# A nanobody interface with a DUF190 domain-containing protein

## The starting design and its footprint

The starting design was a nanobody (VHH) of 114 residues, directed against a DUF190 domain-containing protein from Acidimicrobiales. All structures and binding outcomes described here were computed, not measured. Residues are numbered sequentially along each chain, not by an antibody scheme.

Target sequence: MDEIATKVSIFFSEDDRLHHHSLHEAVLNRAKDYGVTGATVWRGIEGFGRSGHVRTSRFPDANTGLPLVVELIDSPERMEDFLMTIGDLAHGFLVTKEEVRVTRIQIPAS

Starting binder sequence: QVQLVESGGGLVQVGGSLRLSCVVSGSVPEMKFLGWYRQAPGKRREMVADINKKLIGFYAGSVKGRFTISRDNAKKTSYLQMNNVKPEDTGVYYCRLRSRSEYWGQGTQVTVSS

This is the structural model for those sequences.
Amino acid sequence: MDEIATKVSIFFSEDDRLHHHSLHEAVLNRAKDYGVTGATVWRGIEGFGRSGHVRTSRFPDANTGLPLVVELIDSPERMEDFLMTIGDLAHGFLVTKEEVRVTRIQIPAS
Amino acid sequence: QVQLVESGGGLVQVGGSLRLSCVVSGSVPEMKFLGWYRQAPGKRREMVADINKKLIGFYAGSVKGRFTISRDNAKKTSYLQMNNVKPEDTGVYYCRLRSRSEYWGQGTQVTVSS
Repeated sequence: MDEIATKVSIFFSEDDRLHHHSLHEAVLNRAKDYGVTGATVWRGIEGFGRSGHVRTSRFPDANTGLPLVVELIDSPERMEDFLMTIGDLAHGFLVTKEEVRVTRIQIPAS
Repeated sequence: QVQLVESGGGLVQVGGSLRLSCVVSGSVPEMKFLGWYRQAPGKRREMVADINKKLIGFYAGSVKGRFTISRDNAKKTSYLQMNNVKPEDTGVYYCRLRSRSEYWGQGTQVTVSS
């Protein structure tokens, strides 16, 4: 019994901020308050994005923010609505969307 | 049954303000979210603002900083304060209640003139 959902990935780095808050934390908190079905922040070991600046854990220097991905999952309609609320946080950042099938693993009642 | 009735729509000049109200009545379920959506001519209905039980508001980027959503749980009413309106804010504004199901109002017209 698969459900169709939208999976969204938003590409940040640890250095991306709005005022006093990291952008990935701000998106995660808003997703939680909005009731998005699932959200996870992934930390990359190496990568580059919009700035073209390579970020890497190969040289553990506190001045180099690592790449982050905020992954969100919800129904297509709810995800579309949520994304409209985060323009102030995610404007200009790379966002990918994909259709996924979601199921819950269950033990049969019999 | 649940009824949602919008009011406060009308004509407003660019840069002006307007306040919309939505009263929820009948056998009202838990009001998890009260929201406002809008539809401009020839466009799909889009989210404008939403507010949860903890009074946390959520806004489309196009209206953030200009519009404010609020709710009065005792009166079962949501409000949309529209400030510094623009021509692109023209459309029919619909109230939505999200509970286990969704409930919609009939809409109120907002027209922004220069």

The nanobody sat against two helical stretches of the target. On the first, binder F33 lay against Y34, binder N52 and I56 met D33, and binder F58 spanned R30, D33 and Y34, reaching across to T85. The second was held largely by the framework: Y37 hydrogen-bonded to target D81, M47 covered D81, M84 and T85, A60 and G61 met M84, and K64 paired with D88. CDR3 brought charged side chains near target E77, R78 and D81.

Each step changed one binder residue in the best design so far and was compared with that design.

## The charged residues of CDR3

The first step, R96K, shortened a CDR3 side chain that formed a salt bridge with target D81. The variant ranked far higher and became the best design so far. The lysine only grazed D81, but binder D50 now rested against target Y34, and binder R98 against target R78. Removing the bulky guanidinium group may have let these neighbours settle closer, outweighing the lost bridge.

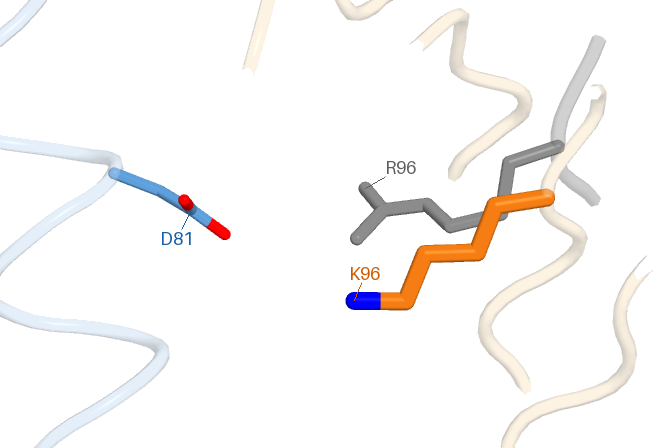
R96K beside target D81, with the old side chain in gray, the new one in orange and the target's residues in blue. These views use one predicted model apiece and draw its polar contacts as dashes; a bond that most other predictions lack is treated as absent in the text.

Step 2 introduced R98L in CDR3, where the arginine lay against target R78 despite their shared positive charge. Predicted binding was greatly reduced, and the variant could not be placed reliably on the target. Arginine's reach and polar tip probably counted for more than any repulsion.

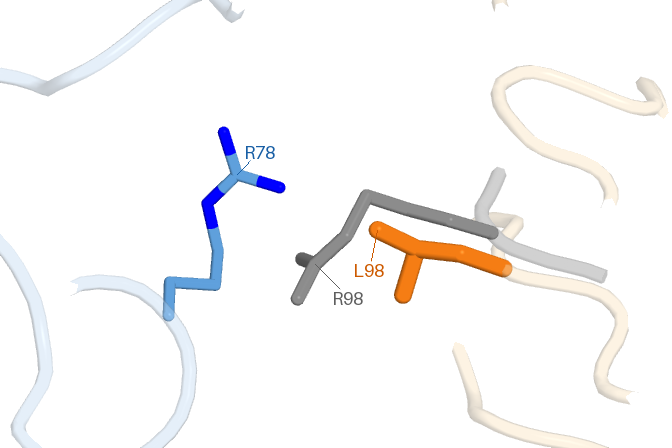
R98L shown with target R78.

## The aromatic end of CDR2 and its surroundings

Step 3, Y59I, replaced a CDR2 tyrosine that only brushed target M84 and T85. It ranked far lower, with no dependable binding arrangement. Such slight contacts did not explain the loss, which may reflect a role for the ring within the nanobody.

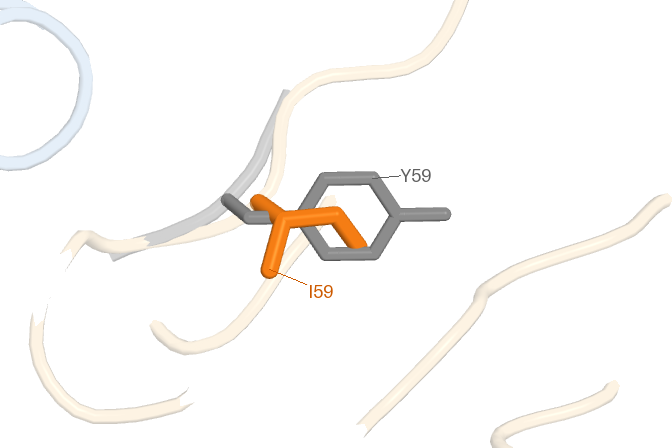
Y59I, laid onto the earlier design's pose.

In step 4, Y59H put a smaller, more polar ring in place of the same tyrosine at the margin of target M84 and T85. The change was predicted to be severely damaging, and the complex became uncertain. A flat ring alone was apparently not enough.

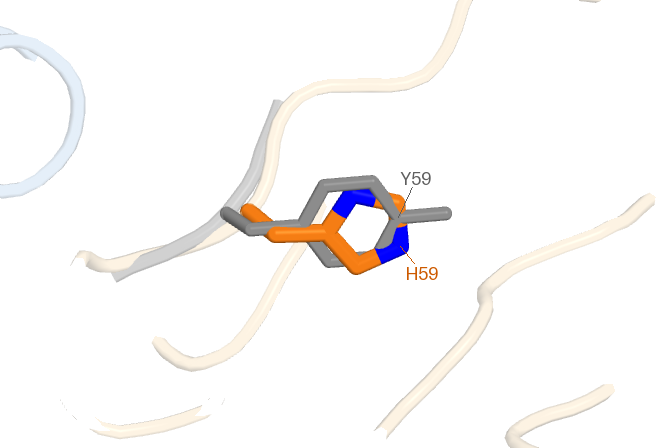
Y59H, superimposed on the earlier design's pose.

Step 5 made F58I, next door in CDR2, where phenylalanine touched target R30, D33, Y34 and T85. Predicted binding fell sharply, and no convincing placement remained. Isoleucine is also hydrophobic, but probably lacked the broad face needed to span both helices.

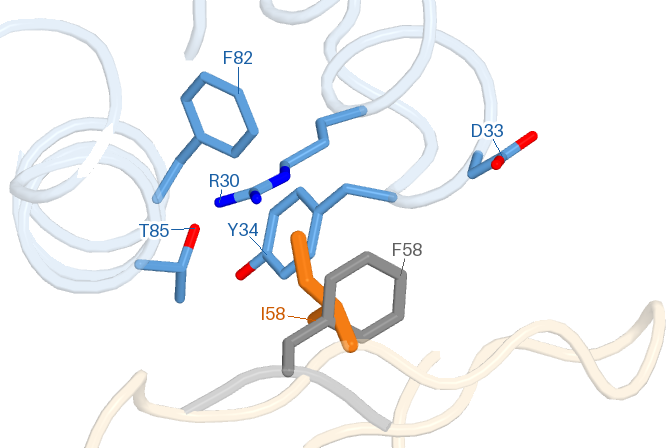
F58I among target R30, D33, Y34, F82 and T85.

R98P, in step 6, exchanged the CDR3 arginine beside target R78 for proline. This variant ranked far lower and had no reliable position on the target. Besides giving up the long side chain, proline removes a backbone hydrogen-bond donor and may have distorted the loop.

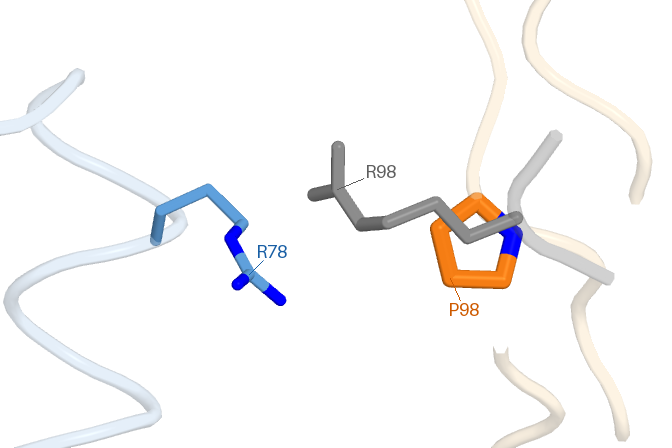
R98P near target R78, laid onto the earlier design's pose.

Step 7 returned to the tyrosine skirting target M84 and T85, with Y59V. Predicted binding was much reduced, leaving the nanobody's orientation unresolved. Valine, small and branched like isoleucine, presumably filled little of the ring's space.

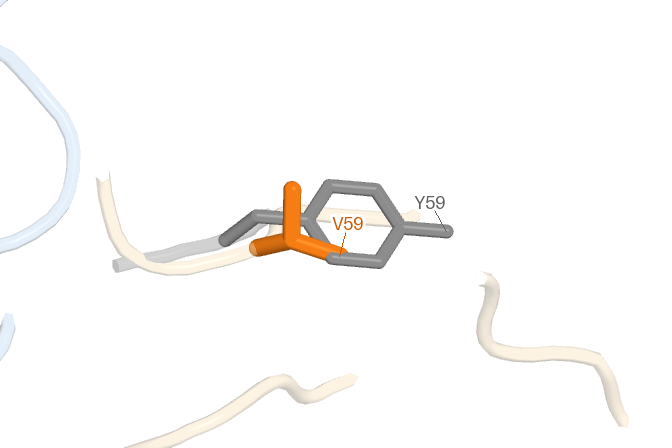
Y59V, overlaid on the earlier design's pose.

In step 8, I56F enlarged a CDR2 residue that rested against target D33. The change was predicted to be highly damaging, and no trustworthy complex emerged. A rigid ring may have been too large here, and its face is a poor partner for a carboxylate.

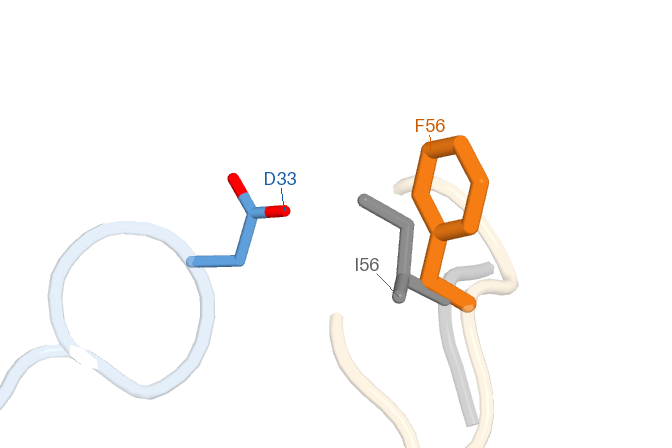
I56F beside target D33, laid onto the earlier design's pose.

Step 9 tested Y59L, again at the tyrosine in glancing contact with target M84 and T85. The leucine variant ranked far lower and could not be positioned with confidence. With isoleucine and valine, it suggested that hydrophobicity could not substitute for the ring's shape.

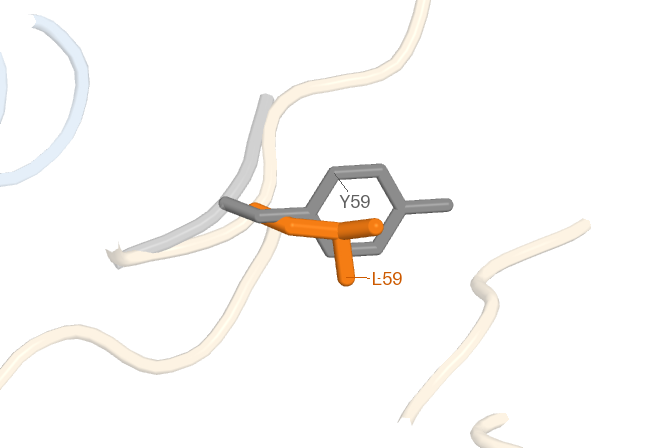
Y59L, superimposed on the earlier design's pose.

## The surface around target D33 and Y34

Step 10, D50W, replaced a CDR2 aspartate that lay against target Y34 and hydrogen-bonded to it. Predicted binding was strongly reduced. Tryptophan still touched Y34, but without the hydrogen bond. Binder R44 also lost a salt bridge to target E80, and binder A60 and G61 lost their hold on M84. The large ring probably wedged the framework away from that helix.

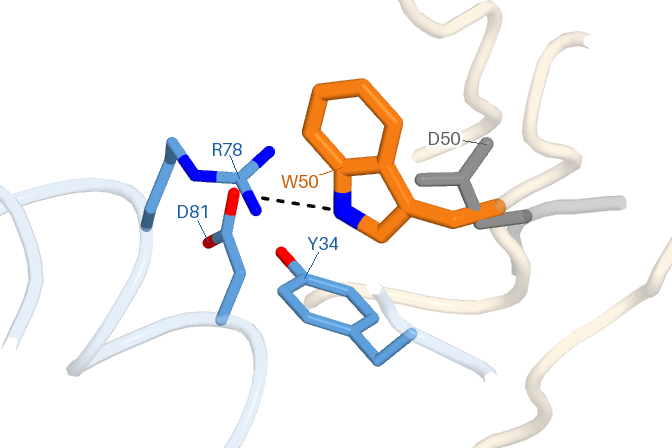
D50W with target Y34, R78 and D81.

Step 11 was N52P, at the CDR2 asparagine that hydrogen-bonded to the backbone of target D33. It ranked far lower, and its placement was uncertain. Proline cannot donate such a bond and may also have strained CDR2, two effects that this step could not separate.

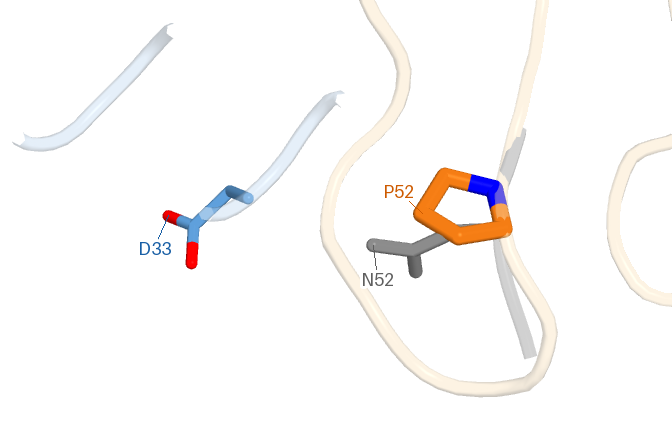
N52P next to target D33, laid onto the earlier design's pose.

In step 12, R98A cut the CDR3 arginine lying against target R78 back to a methyl group. This was predicted to be very damaging, with no well-defined complex. All three replacements at this position had removed the like charge and ranked far lower, implying that arginine contributed more than it cost.

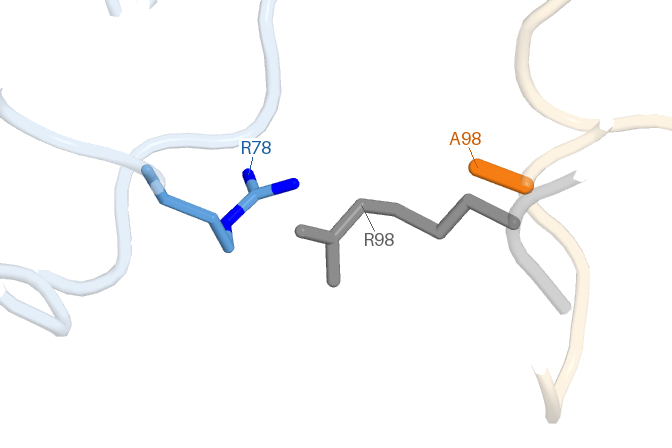
R98A shown with target R78.

K53D, in step 13, reversed the charge of a CDR2 residue with no persistent target contact. Predicted binding was essentially unchanged, and the change was not kept. The aspartate also stayed clear of the target, which probably explained the tolerance. Elsewhere, binder K96 gained a salt bridge to target E77, binder E102 came near that same acidic residue, and binder D50 no longer rested against Y34.

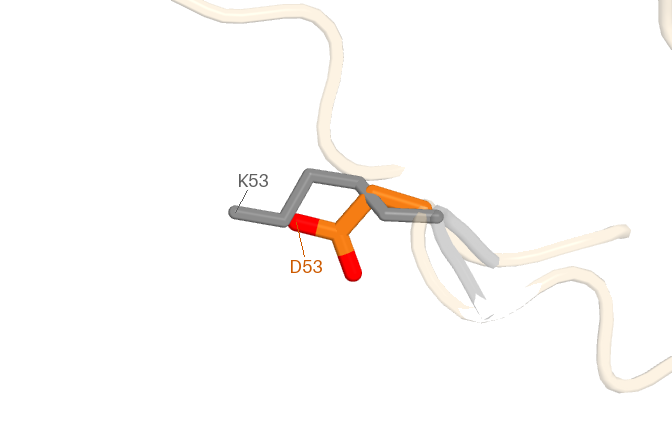
K53D, with no target residue close enough to be drawn.

Step 14 introduced F33I in CDR1, where the binder's phenylalanine lay against target Y34. The variant ranked far lower. Isoleucine made only faint contact with Y34, suggesting that the tyrosine needed the reach and flat surface of an aromatic partner.

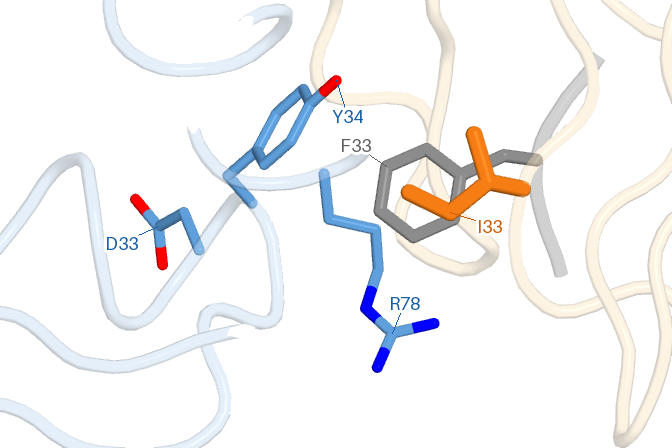
F33I with target D33, Y34 and R78.

## The rim of the interface and the two-helix contact

Step 15, Y59N, placed a small amide where the CDR2 tyrosine brushed target M84 and T85. Predicted binding was greatly reduced, and the nanobody found no reliable placement. Hydrogen-bonding ability without the ring appeared insufficient.

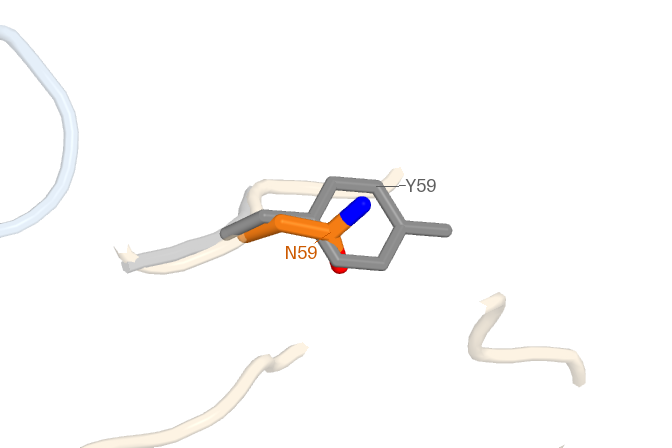
Y59N, laid onto the earlier design's pose.

In step 16, Y59F removed only the hydroxyl from that tyrosine at the edge of target M84 and T85. Predicted binding was improved, and the design carrying R96K+Y59F became the best design so far. Phenylalanine touched both residues just as lightly. However, binder R98 moved off target R78 to lie against Y34 and hydrogen-bond to its backbone. The series at position 59 suggested that the six-membered ring mattered and the hydroxyl did not, although the contacts did not explain how the change reached CDR3.

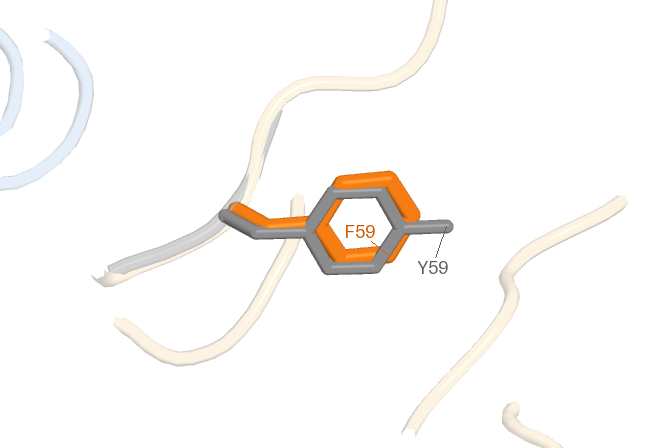
Y59F, with no target residue near enough to be shown.

Step 17 made P29D, at a CDR1 proline with no lasting contact with the target. It ranked lower. The aspartate made no steady contact either, but binder R98 lost both its contact with the Y34 side chain and its hydrogen bond to that target residue's backbone. The proline may have kept CDR1 in a shape that supported neighbouring CDR3.

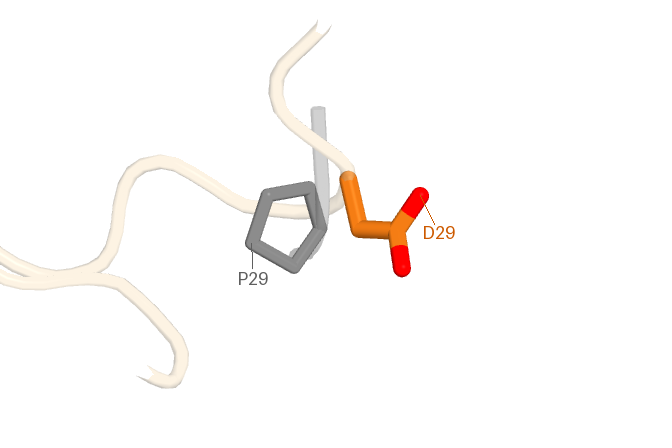
P29D, with no target residue within drawing distance.

Step 18 repeated F58I, now alongside F59, at the phenylalanine spanning target R30, D33, Y34 and T85. The change was again predicted to be severely damaging, and the complex was poorly defined. The apparent need for a ring at position 58 thus held with either neighbour.

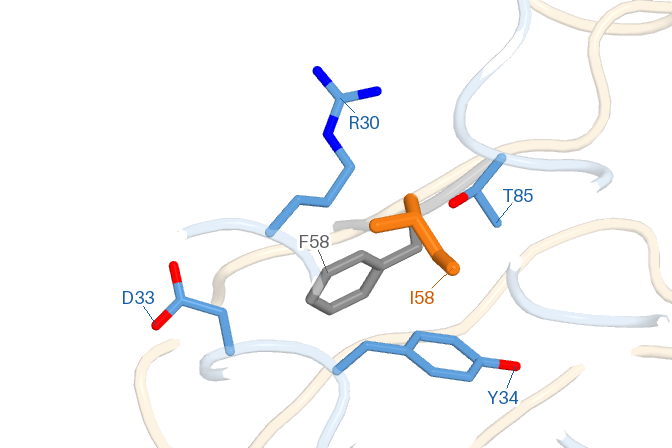
F58I with target R30, D33, Y34 and T85, laid onto the earlier design's pose.

In step 19, L55G removed a CDR2 side chain that had no consistent target contact. It was predicted to be tolerated, ranking about the same, and was not carried forward. Glycine likewise stayed off the target, so the leucine probably added little to the interface.

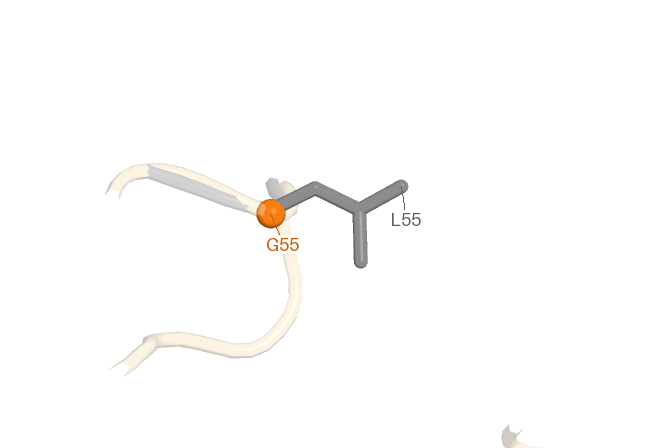
L55G, with no target residue close enough to appear.

## The complete interface

The best design overall carried R96K+Y59F. It ranked far higher than the starting design, although its interface was predicted with only moderate confidence.

Final binder sequence: QVQLVESGGGLVQVGGSLRLSCVVSGSVPEMKFLGWYRQAPGKRREMVADINKKLIGFFAGSVKGRFTISRDNAKKTSYLQMNNVKPEDTGVYYCKLRSRSEYWGQGTQVTVSS

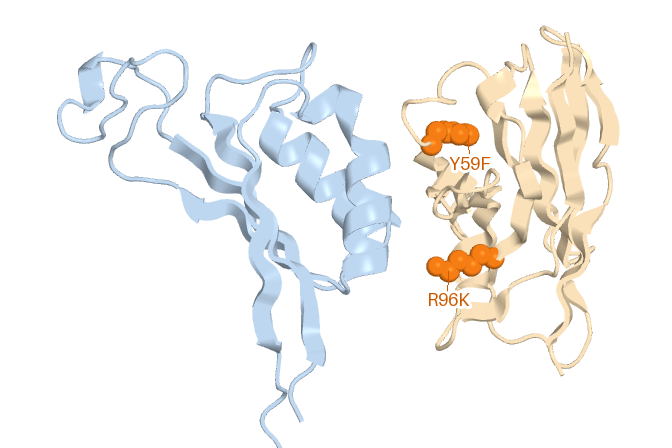
The whole final complex, with the target in pale blue, the binder in pale orange and the side chains that differ from the start as orange spheres.

The predictions favored a binder that surrounds target Y34 and bridges the two helices. That meant aromatic rings at binder positions 33 and 58, a small polar aspartate at 50, and a long arginine at 98 that can reach the Y34 backbone. Beside target D33, they favored a hydrogen-bonding asparagine at 52 and a compact hydrophobic isoleucine at 56.

Along the other helix, the modelled interface relied on binder Y37 bonding to D81, M47 covering D81 and T85, and E46, A60 and G61 meeting M84. Salt bridges joined binder R44, K64 and E102 to target E80, D88 and R78, respectively. None of these binder positions was varied, so their preferences remained untested.

Positions with little direct contact also mattered: the predictions favored lysine over arginine at 96, phenylalanine at 59 and proline over aspartate at 29, while 53 and 55 each tolerated the change tried. They argued against large rings at 50 or 56, proline at 52, aliphatic, histidine or asparagine replacements at 59, isoleucine at 33 or 58, and shortening binder R98 merely to remove a like charge near target R78.